The target is a HEPN domain-containing protein from Gammaproteobacteria.

Target sequence: MTNSVLNSHKDPHLNACINWTLDSSGLYCEGYFDGASRLVSELKQNNMGIDSLVYPIAFLYRQYLELKIKYMIRDSRLLLGEKGTFPTHHKISDLWGTVNGNILKVIKDVDPNLANHIPKSELKMVQGLINDFSEYDPDSMAFRYPTGKGGDKHLDGLKYVNLELLEAKMLELKELLDKFDMAIDFLRDLQRDYQQFT

Starting nanobody, numbered sequentially like the target: QVQLVESGGGLVQAGGSLRLSCAASGFTGRPPGMAWYRQAPGKEREWVAAIFGKRGRTRYADSVKGRFTISRDNAKNTVYLQMNSLKPEDTAVYYCNVKDTSFFSRIYDYWGQGTQVTVSA

Predicted starting complex, target first:
Amino acid sequence: MTNSVLNSHKDPHLNACINWTLDSSGLYCEGYFDGASRLVSELKQNNMGIDSLVYPIAFLYRQYLELKIKYMIRDSRLLLGEKGTFPTHHKISDLWGTVNGNILKVIKDVDPNLANHIPKSELKMVQGLINDFSEYDPDSMAFRYPTGKGGDKHLDGLKYVNLELLEAKMLELKELLDKFDMAIDFLRDLQRDYQQFT
Amino acid sequence: QVQLVESGGGLVQAGGSLRLSCAASGFTGRPPGMAWYRQAPGKEREWVAAIFGKRGRTRYADSVKGRFTISRDNAKNTVYLQMNSLKPEDTAVYYCNVKDTSFFSRIYDYWGQGTQVTVSA
Repeated sequence: MTNSVLNSHKDPHLNACINWTLDSSGLYCEGYFDGASRLVSELKQNNMGIDSLVYPIAFLYRQYLELKIKYMIRDSRLLLGEKGTFPTHHKISDLWGTVNGNILKVIKDVDPNLANHIPKSELKMVQGLINDFSEYDPDSMAFRYPTGKGGDKHLDGLKYVNLELLEAKMLELKELLDKFDMAIDFLRDLQRDYQQFT
Repeated sequence: QVQLVESGGGLVQAGGSLRLSCAASGFTGRPPGMAWYRQAPGKEREWVAAIFGKRGRTRYADSVKGRFTISRDNAKNTVYLQMNSLKPEDTAVYYCNVKDTSFFSRIYDYWGQGTQVTVSA
């Protein structure tokens, strides 16, 4: 047996495969969302620990959002003929603003039919849900640490989070973002076919 | 409904020039991109050039870089291939291709009938 923490076992039952695809972004996004939803499902059966589990549940959902939005920024930049720069900051409202602006540019400059699959009304719905989340967790710190760098209390003024409601709102977001991502992915496939590169 | 019509082919001496046109009709709106392919006798169809987006981002096969220029007229849904410094190796039937993603569930390929380009030595 090795002293390595991150290693395999000869009995493969619980060996998770790492780096089995060239692009694991989908696995990361789905893993964060599913992890949070499974914890909510457990608490629906038995709500013991709900006051402590709310923090990792919200953190996992928040990480899903940030990562999903960052991949949409990368892919929309590539559609626009730009470098697929992956943002490194954590300000979710700014990140979404970049996605929204890039989608409007793709509709204008690449394929107007994208507007049928990412309508402005749905962009506004996502904006509203992100603003609601951002009110208490703008930079992914509020559910990880009880205080900020300046000593100010995180989540000040928030008394209750209903996890069933949170899950429902996160599912609304996921359904919209998956729809948008599918449409962006089809345009990326078209772009690669025309330009003969991966 | 959807139609792609190539024109502008012909016979030309080596070193000469031709301009091919591909007029697209029957699409709902502007296709996101258009491409040129060619097929020489006894060979597989090969990609030549493509243009993507309204501003016209272009790519070229290595064999034609610097000699061929693809462009589009968005108002007419027409793509052009300006072929300069033609070589006998460029002799082929040239095909226009449009890929349609209107349903965002499958890519549909549309092809023109082709236009013959013959480059004599």

Every structure and every effect on binding here is a computational prediction, not a measurement.

## G33L and K54Y

Do G33L in CDR1 and K54Y in CDR2 raise, lower or preserve binding?

They raise predicted binding and become the baseline. The starting nanobody has no reliable placement, whereas now Leu33 rests against target Tyr194. Tyr54 lies against target Asp109, Val110 and Pro112, forming backbone-to-backbone hydrogen bonds with Asp109 and Val110. Added nonpolar surface may help, though neither swap is tested alone.

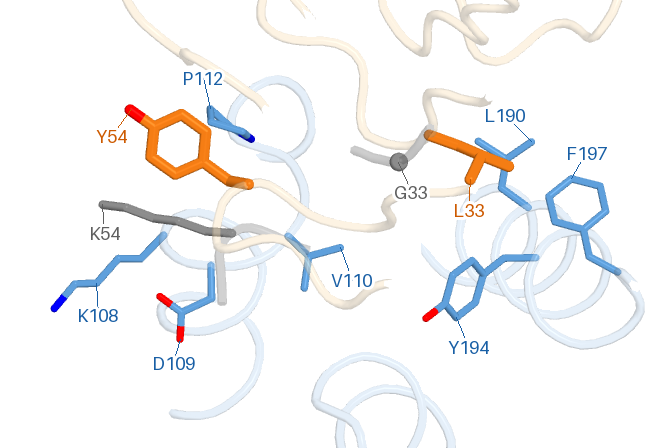
G33L and K54Y, old side chains gray and new ones orange, with target Asp109, Val110, Pro112 and Tyr194 in blue. Only one of the repeated predictions is pictured each time, with dashes for its possible hydrogen bonds; the text goes by what most predictions agree on, which may be fewer bonds.

## R57P

Should R57P in CDR2 go into affinity maturation?

No, it is predicted to undermine binding. Arg57 hydrogen-bonds to the backbone of target Leu79, and its own backbone bonds to target Tyr194. Proline lacks both the polar side chain and a backbone NH, which may explain why this design cannot be placed reliably.

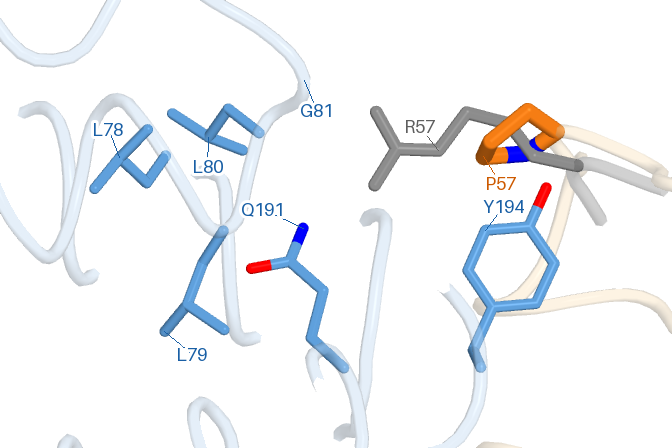
R57P with target Leu79 and Tyr194.

## G53L and R106F

Do G53L and R106F reduce affinity?

Yes, predicted affinity falls sharply, so the baseline stands. Gly53 only grazes target Asp109 and Val110, as Arg106 does target Phe186, yet the swaps leave no convincing complex. Position 53 may need glycine's small size or flexibility, but R106F could also be responsible.

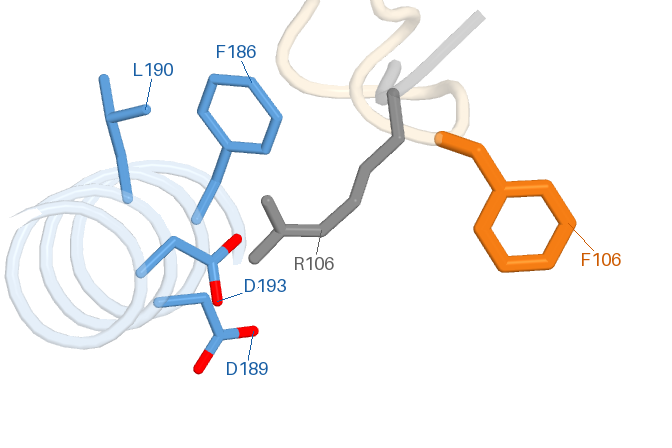
R106F with target Phe186 and Leu190.

## R59Q and S102G

Do R59Q and S102G leave the target bound more firmly than the baseline does?

No, far less firmly in the prediction, and both are dropped. Arg59 lies along target Tyr194 and Gln195 and hydrogen-bonds to the backbone of Gln195 and Phe197, while Ser102 skims target Asn113 and His117. The new design has no dependable fit, perhaps because glutamine is too short or glycine loosens CDR3.

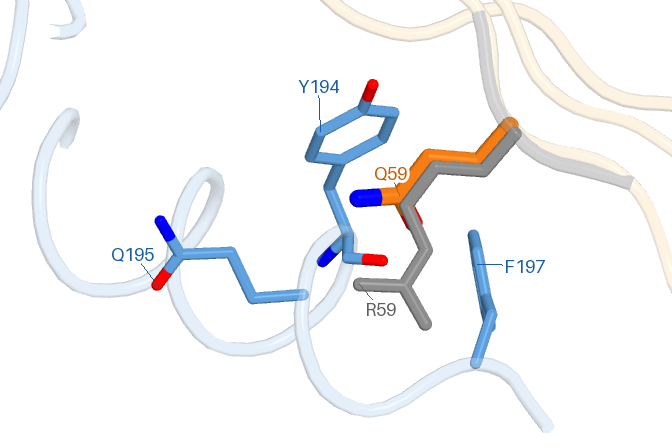
R59Q, laid onto the earlier design's pose, with target Tyr194, Gln195 and Phe197.

## L33F and Y54K

What consequence do L33F and Y54K have for binding?

Modelled binding becomes much weaker, and the baseline stays. With no reliable placement, the contacts of Leu33 with target Tyr194 and of Tyr54 around target Val110 are no longer supported. Phenylalanine may crowd its site, or lysine may be a poor substitute for an aromatic ring.

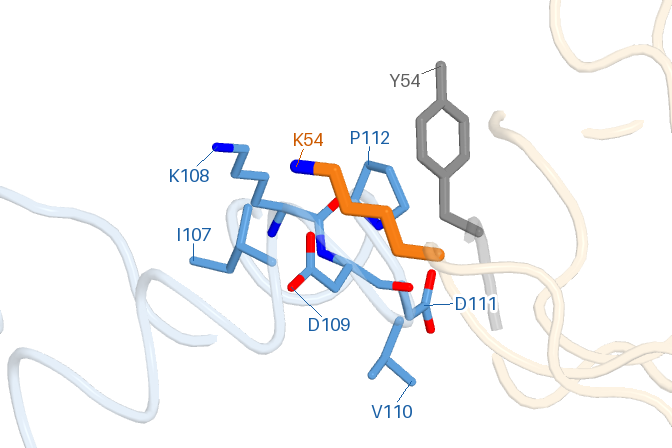
Y54K, laid onto the earlier design's pose, with target Asp109, Val110 and Pro112.

## F104Y

Does F104Y in CDR3 raise, lower or preserve binding?

It raises predicted binding greatly and joins the baseline. Phe104 sits against target His117, Ala183, Phe186 and Leu187. Tyrosine keeps those contacts, adds target Leu114 and hydrogen-bonds to target Asp111, which loses its bond to binder Thr101. The added hydroxyl probably lets this ring satisfy an acidic group while still covering a largely nonpolar patch.

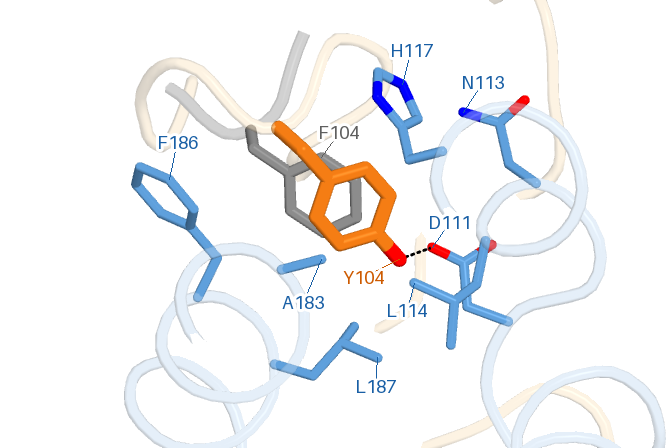
F104Y with target Asp111, Leu114, His117 and Phe186.

## F52W and I107F

Should F52W and I107F be carried forward?

No, they are expected to undermine binding severely. Trp52 meets target Val110, Leu190, Gln191 and Tyr194 just as Phe52 does, but Phe107 gives up the hold of Ile107 on target Phe186 and Leu190. Elsewhere, binder Pro32, Arg57 and Arg59 lose contacts, while Thr101 and Arg59 gain others. The larger side chains may shift the whole fit.

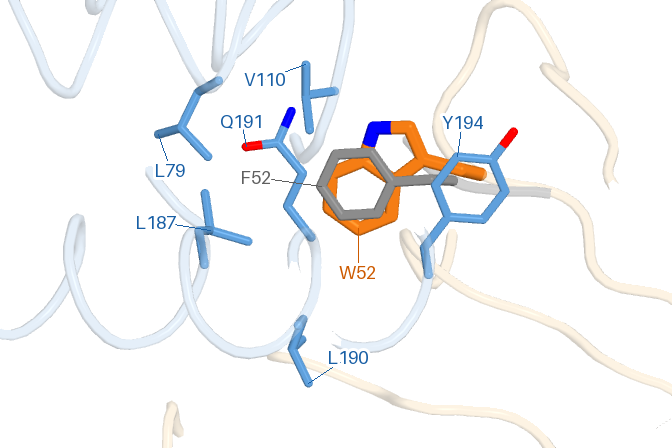
F52W with target Val110, Leu190, Gln191 and Tyr194.

## Y54N and S105E

Do Y54N and S105E reduce affinity?

Yes, computed affinity decreases, and the pair is set aside. Asn54 keeps the backbone hydrogen bonds and the contact with target Pro112, but no longer packs against target Val110. Position 105 only brushes target Phe186 either way, so the missing ring is the likelier cause, despite a new contact between binder Tyr104 and target Asn113.

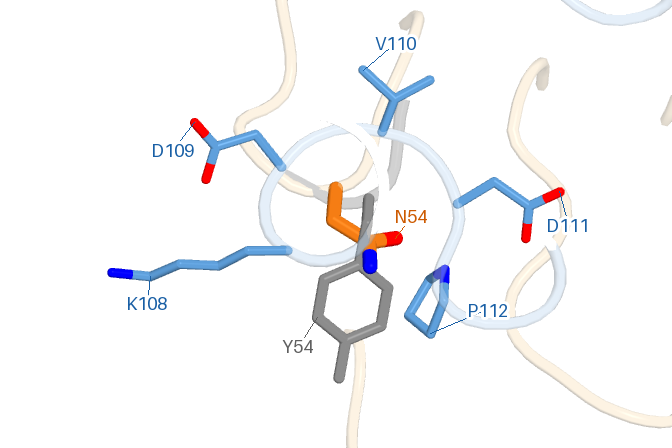
Y54N with target Asp109, Val110 and Pro112.

## P32F and S105T

Is the target held more firmly with P32F and S105T?

No, the predicted hold is far weaker, so neither is kept. Phe32 retains proline's contacts with target Asp111, Leu187 and Leu190 and adds Val110, but binder Phe52 loses target Leu190. Thr105, like serine, hardly reaches target Phe186. The new ring may disturb its neighbor's packing.

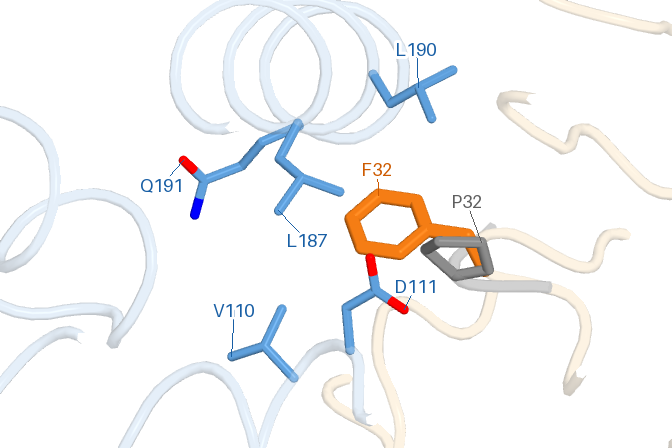
P32F with target Val110, Asp111, Leu187 and Leu190.

## F52L and Y54R

What do F52L and Y54R do to binding?

Predicted binding becomes much weaker, leaving the baseline unchanged. Binder Phe52 and Tyr54 both meet target Val110, and Phe52 also reaches the helix bearing target Leu190 and Tyr194. Without these rings no trustworthy arrangement emerges, suggesting that at least one supplies important packing.

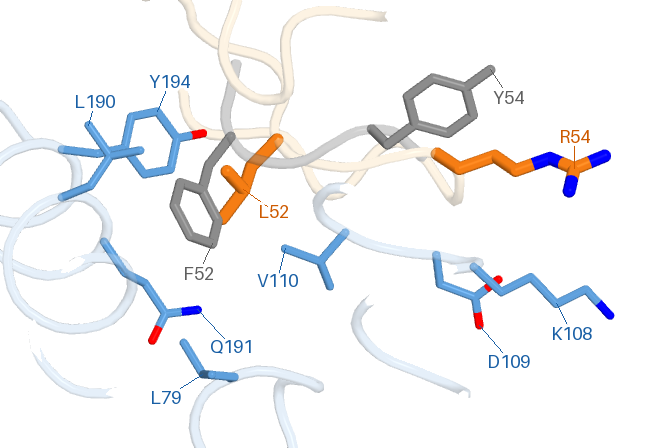
F52L and Y54R with target Val110, Leu190 and Tyr194.

## K99R and F103N

Do K99R and F103N in CDR3 raise, lower or preserve binding?

They raise computed binding, and both enter the baseline. Lys99 leans on target Leu190, whereas Arg99 forms a salt bridge with target Asp193. Position 103 stays peripheral, grazing target His117 and now Asn113 too. Arginine's longer reach toward the acidic side chain plausibly explains the gain.

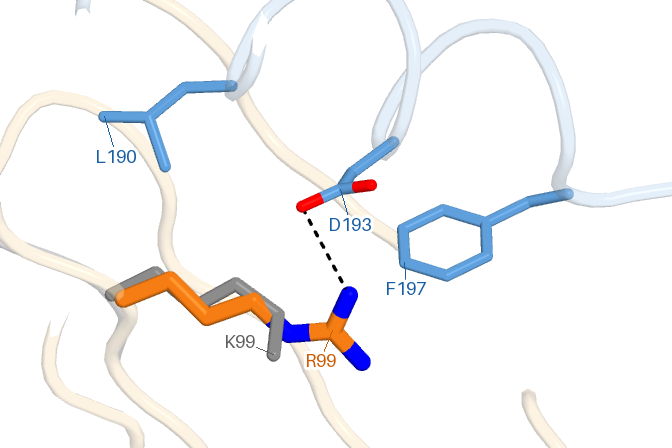
K99R with target Leu190 and Asp193.

## G53R and R57K

Do G53R and R57K belong in affinity maturation?

No, they are predicted to harm binding badly. In the baseline, Gly53 lightly touches target Asp109 and Val110, and Arg57 hydrogen-bonds to the backbone of target Leu80. The swapped design finds no credible placement. Arginine may not fit at 53, or lysine may fail to reproduce the bond at 57.

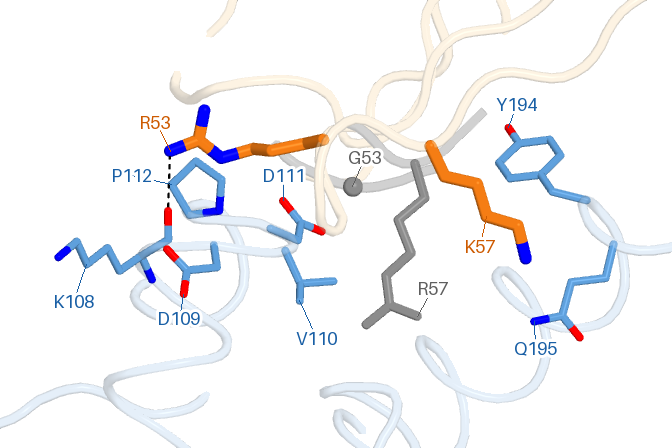
G53R and R57K with target Asp109, Val110 and Tyr194.

## I51Y and N103P

Do I51Y and N103P reduce affinity?

No, modelled affinity is about steady, and the baseline is retained. Tyr51 loses isoleucine's faint contact with target Tyr194, and Pro103 grazes target His117 but no longer Asn113. Both positions seem marginal, and other shifts may cancel out: binder Thr101 gains target Leu187 and Leu190, for example, while binder Tyr104 loses target Phe186.

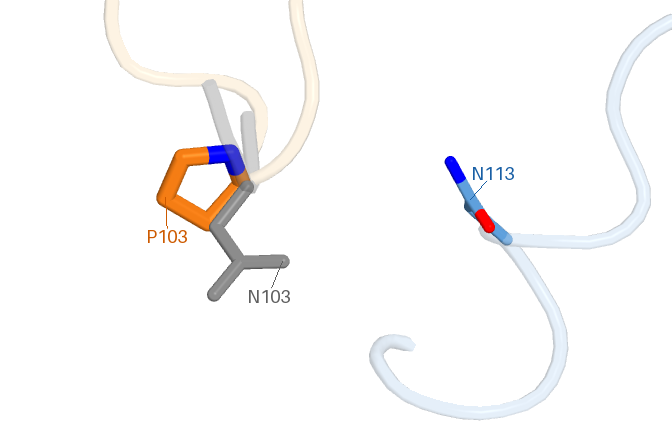
N103P with target Asn113.

## P32L and I107Y

Do P32L and I107Y give a firmer grip than the baseline?

No, the predicted grip is about as firm, and they are not adopted. Leu32 matches proline's contacts with target Asp111, Leu187 and Leu190. Tyr107 keeps isoleucine's contacts with target Phe186 and Leu190, though not Asp189. Covering the same nonpolar surface probably accounts for the tie.

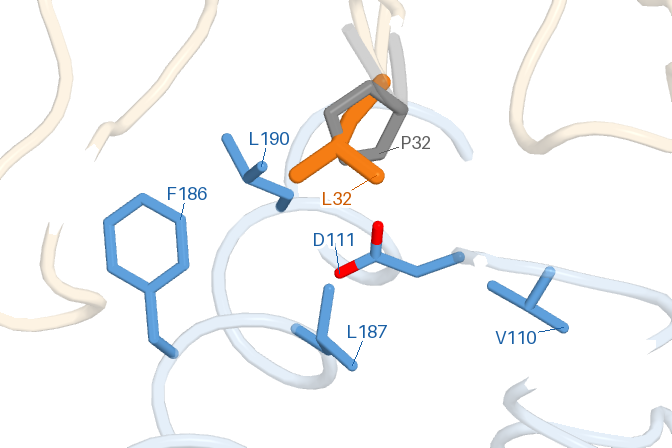
P32L with target Asp111, Leu187 and Leu190.

## Y54A and S105K

How do Y54A and S105K affect binding?

It is expected to become much weaker, so both are discarded. Ala54 preserves the backbone hydrogen bonds but rests on target Asp109 instead of Val110 and Pro112. Lys105, like serine, merely skims target Phe186. Backbone pairing seems unable to replace the ring's packing, although the added positive charge may also contribute.

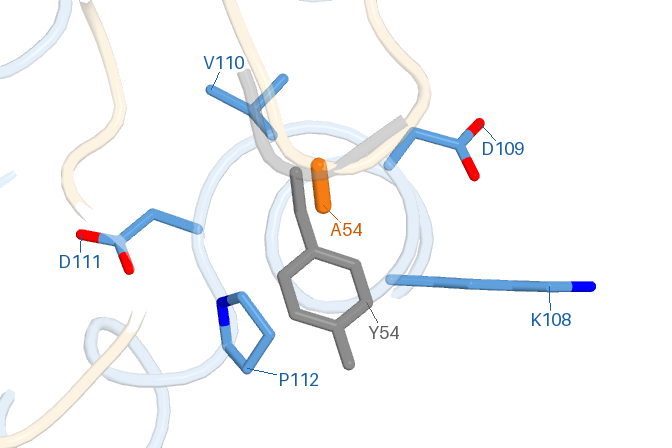
Y54A with target Asp109, Val110 and Pro112.

## R99S

Does R99S raise, lower or preserve binding?

It lowers predicted binding, so Arg99 stays. Serine loses the salt bridge to target Asp193 and scarcely reaches target Leu190. Because this swap comes alone, it supports the inference that a long, positively charged side chain is useful here.

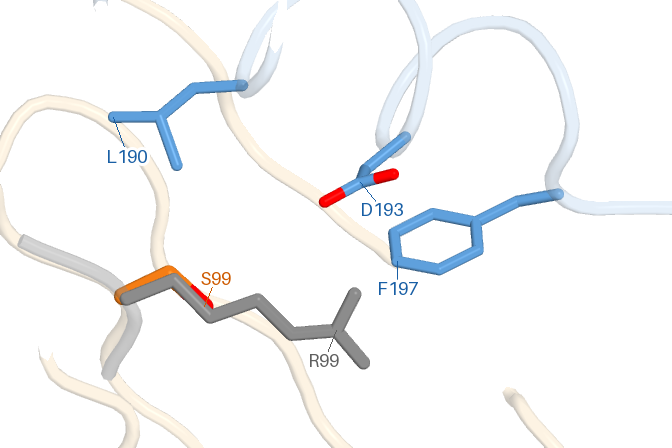
R99S with target Leu190 and Asp193.

## S105E and D109E

Should S105E and D109E, both in the binder's CDR3, be carried forward?

Yes, they are predicted to boost binding and join the baseline. Position 105 still only brushes target Phe186, binder position 109 makes no lasting contact before or after, and binder Arg57 loses its bond to the backbone of target Leu80. These contacts do not explain the gain.

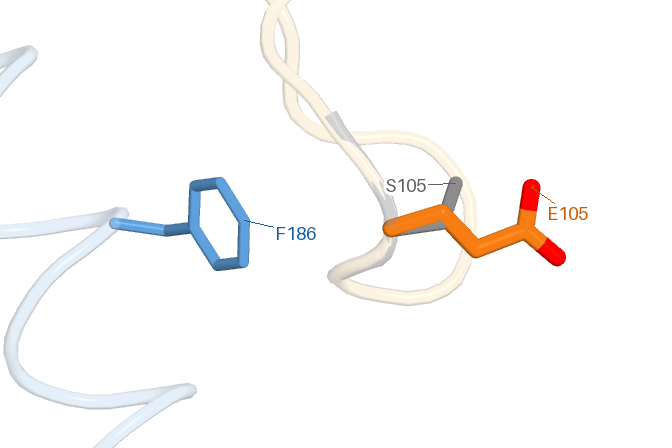
S105E with target Phe186.

## The resulting nanobody

Which design fares best overall?

The one carrying G33L, K54Y, K99R, F103N, F104Y, S105E and D109E. It is predicted to bind far better than the start, through a confidently modelled interface.

Its sequence: QVQLVESGGGLVQAGGSLRLSCAASGFTGRPPLMAWYRQAPGKEREWVAAIFGYRGRTRYADSVKGRFTISRDNAKNTVYLQMNSLKPEDTAVYYCNVRDTSNYERIYEYWGQGTQVTVSA

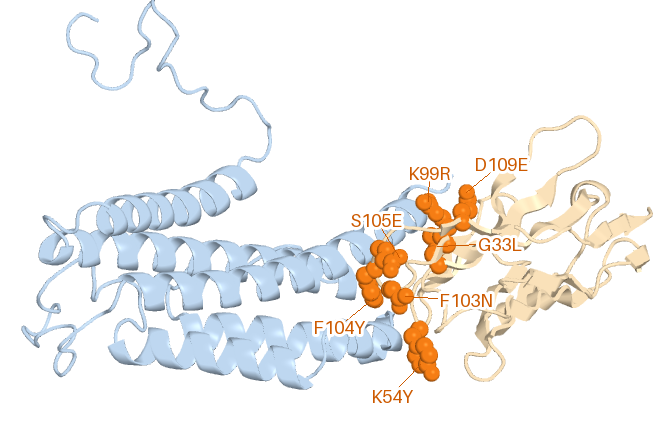
The whole final complex, target pale blue and binder pale orange, with side chains that differ from the start as orange spheres.

What does this target want from a binder?

The predictions favor nonpolar and aromatic packing along the target helix from Phe186 to Tyr194 and around target Val110, supported by polar bonds. The clearest preferences in the binder are tyrosine at 104, bonding to target Asp111, and arginine at 99, pairing with target Asp193.

Paired swaps suggest, less directly, keeping binder Leu33, Phe52 and Tyr54 for packing, Arg57 and Arg59 for bonds to the target backbone, and glycine at 53. Binder Pro32 and Ile107 tolerate a joint change to leucine and tyrosine, and position 103 appears permissive.

The predictions disfavor designs that remove the binder's ring at 54, put proline at 57, or place bulky residues such as Phe32, Phe33, Trp52 or Leu53 in its CDR1 and CDR2.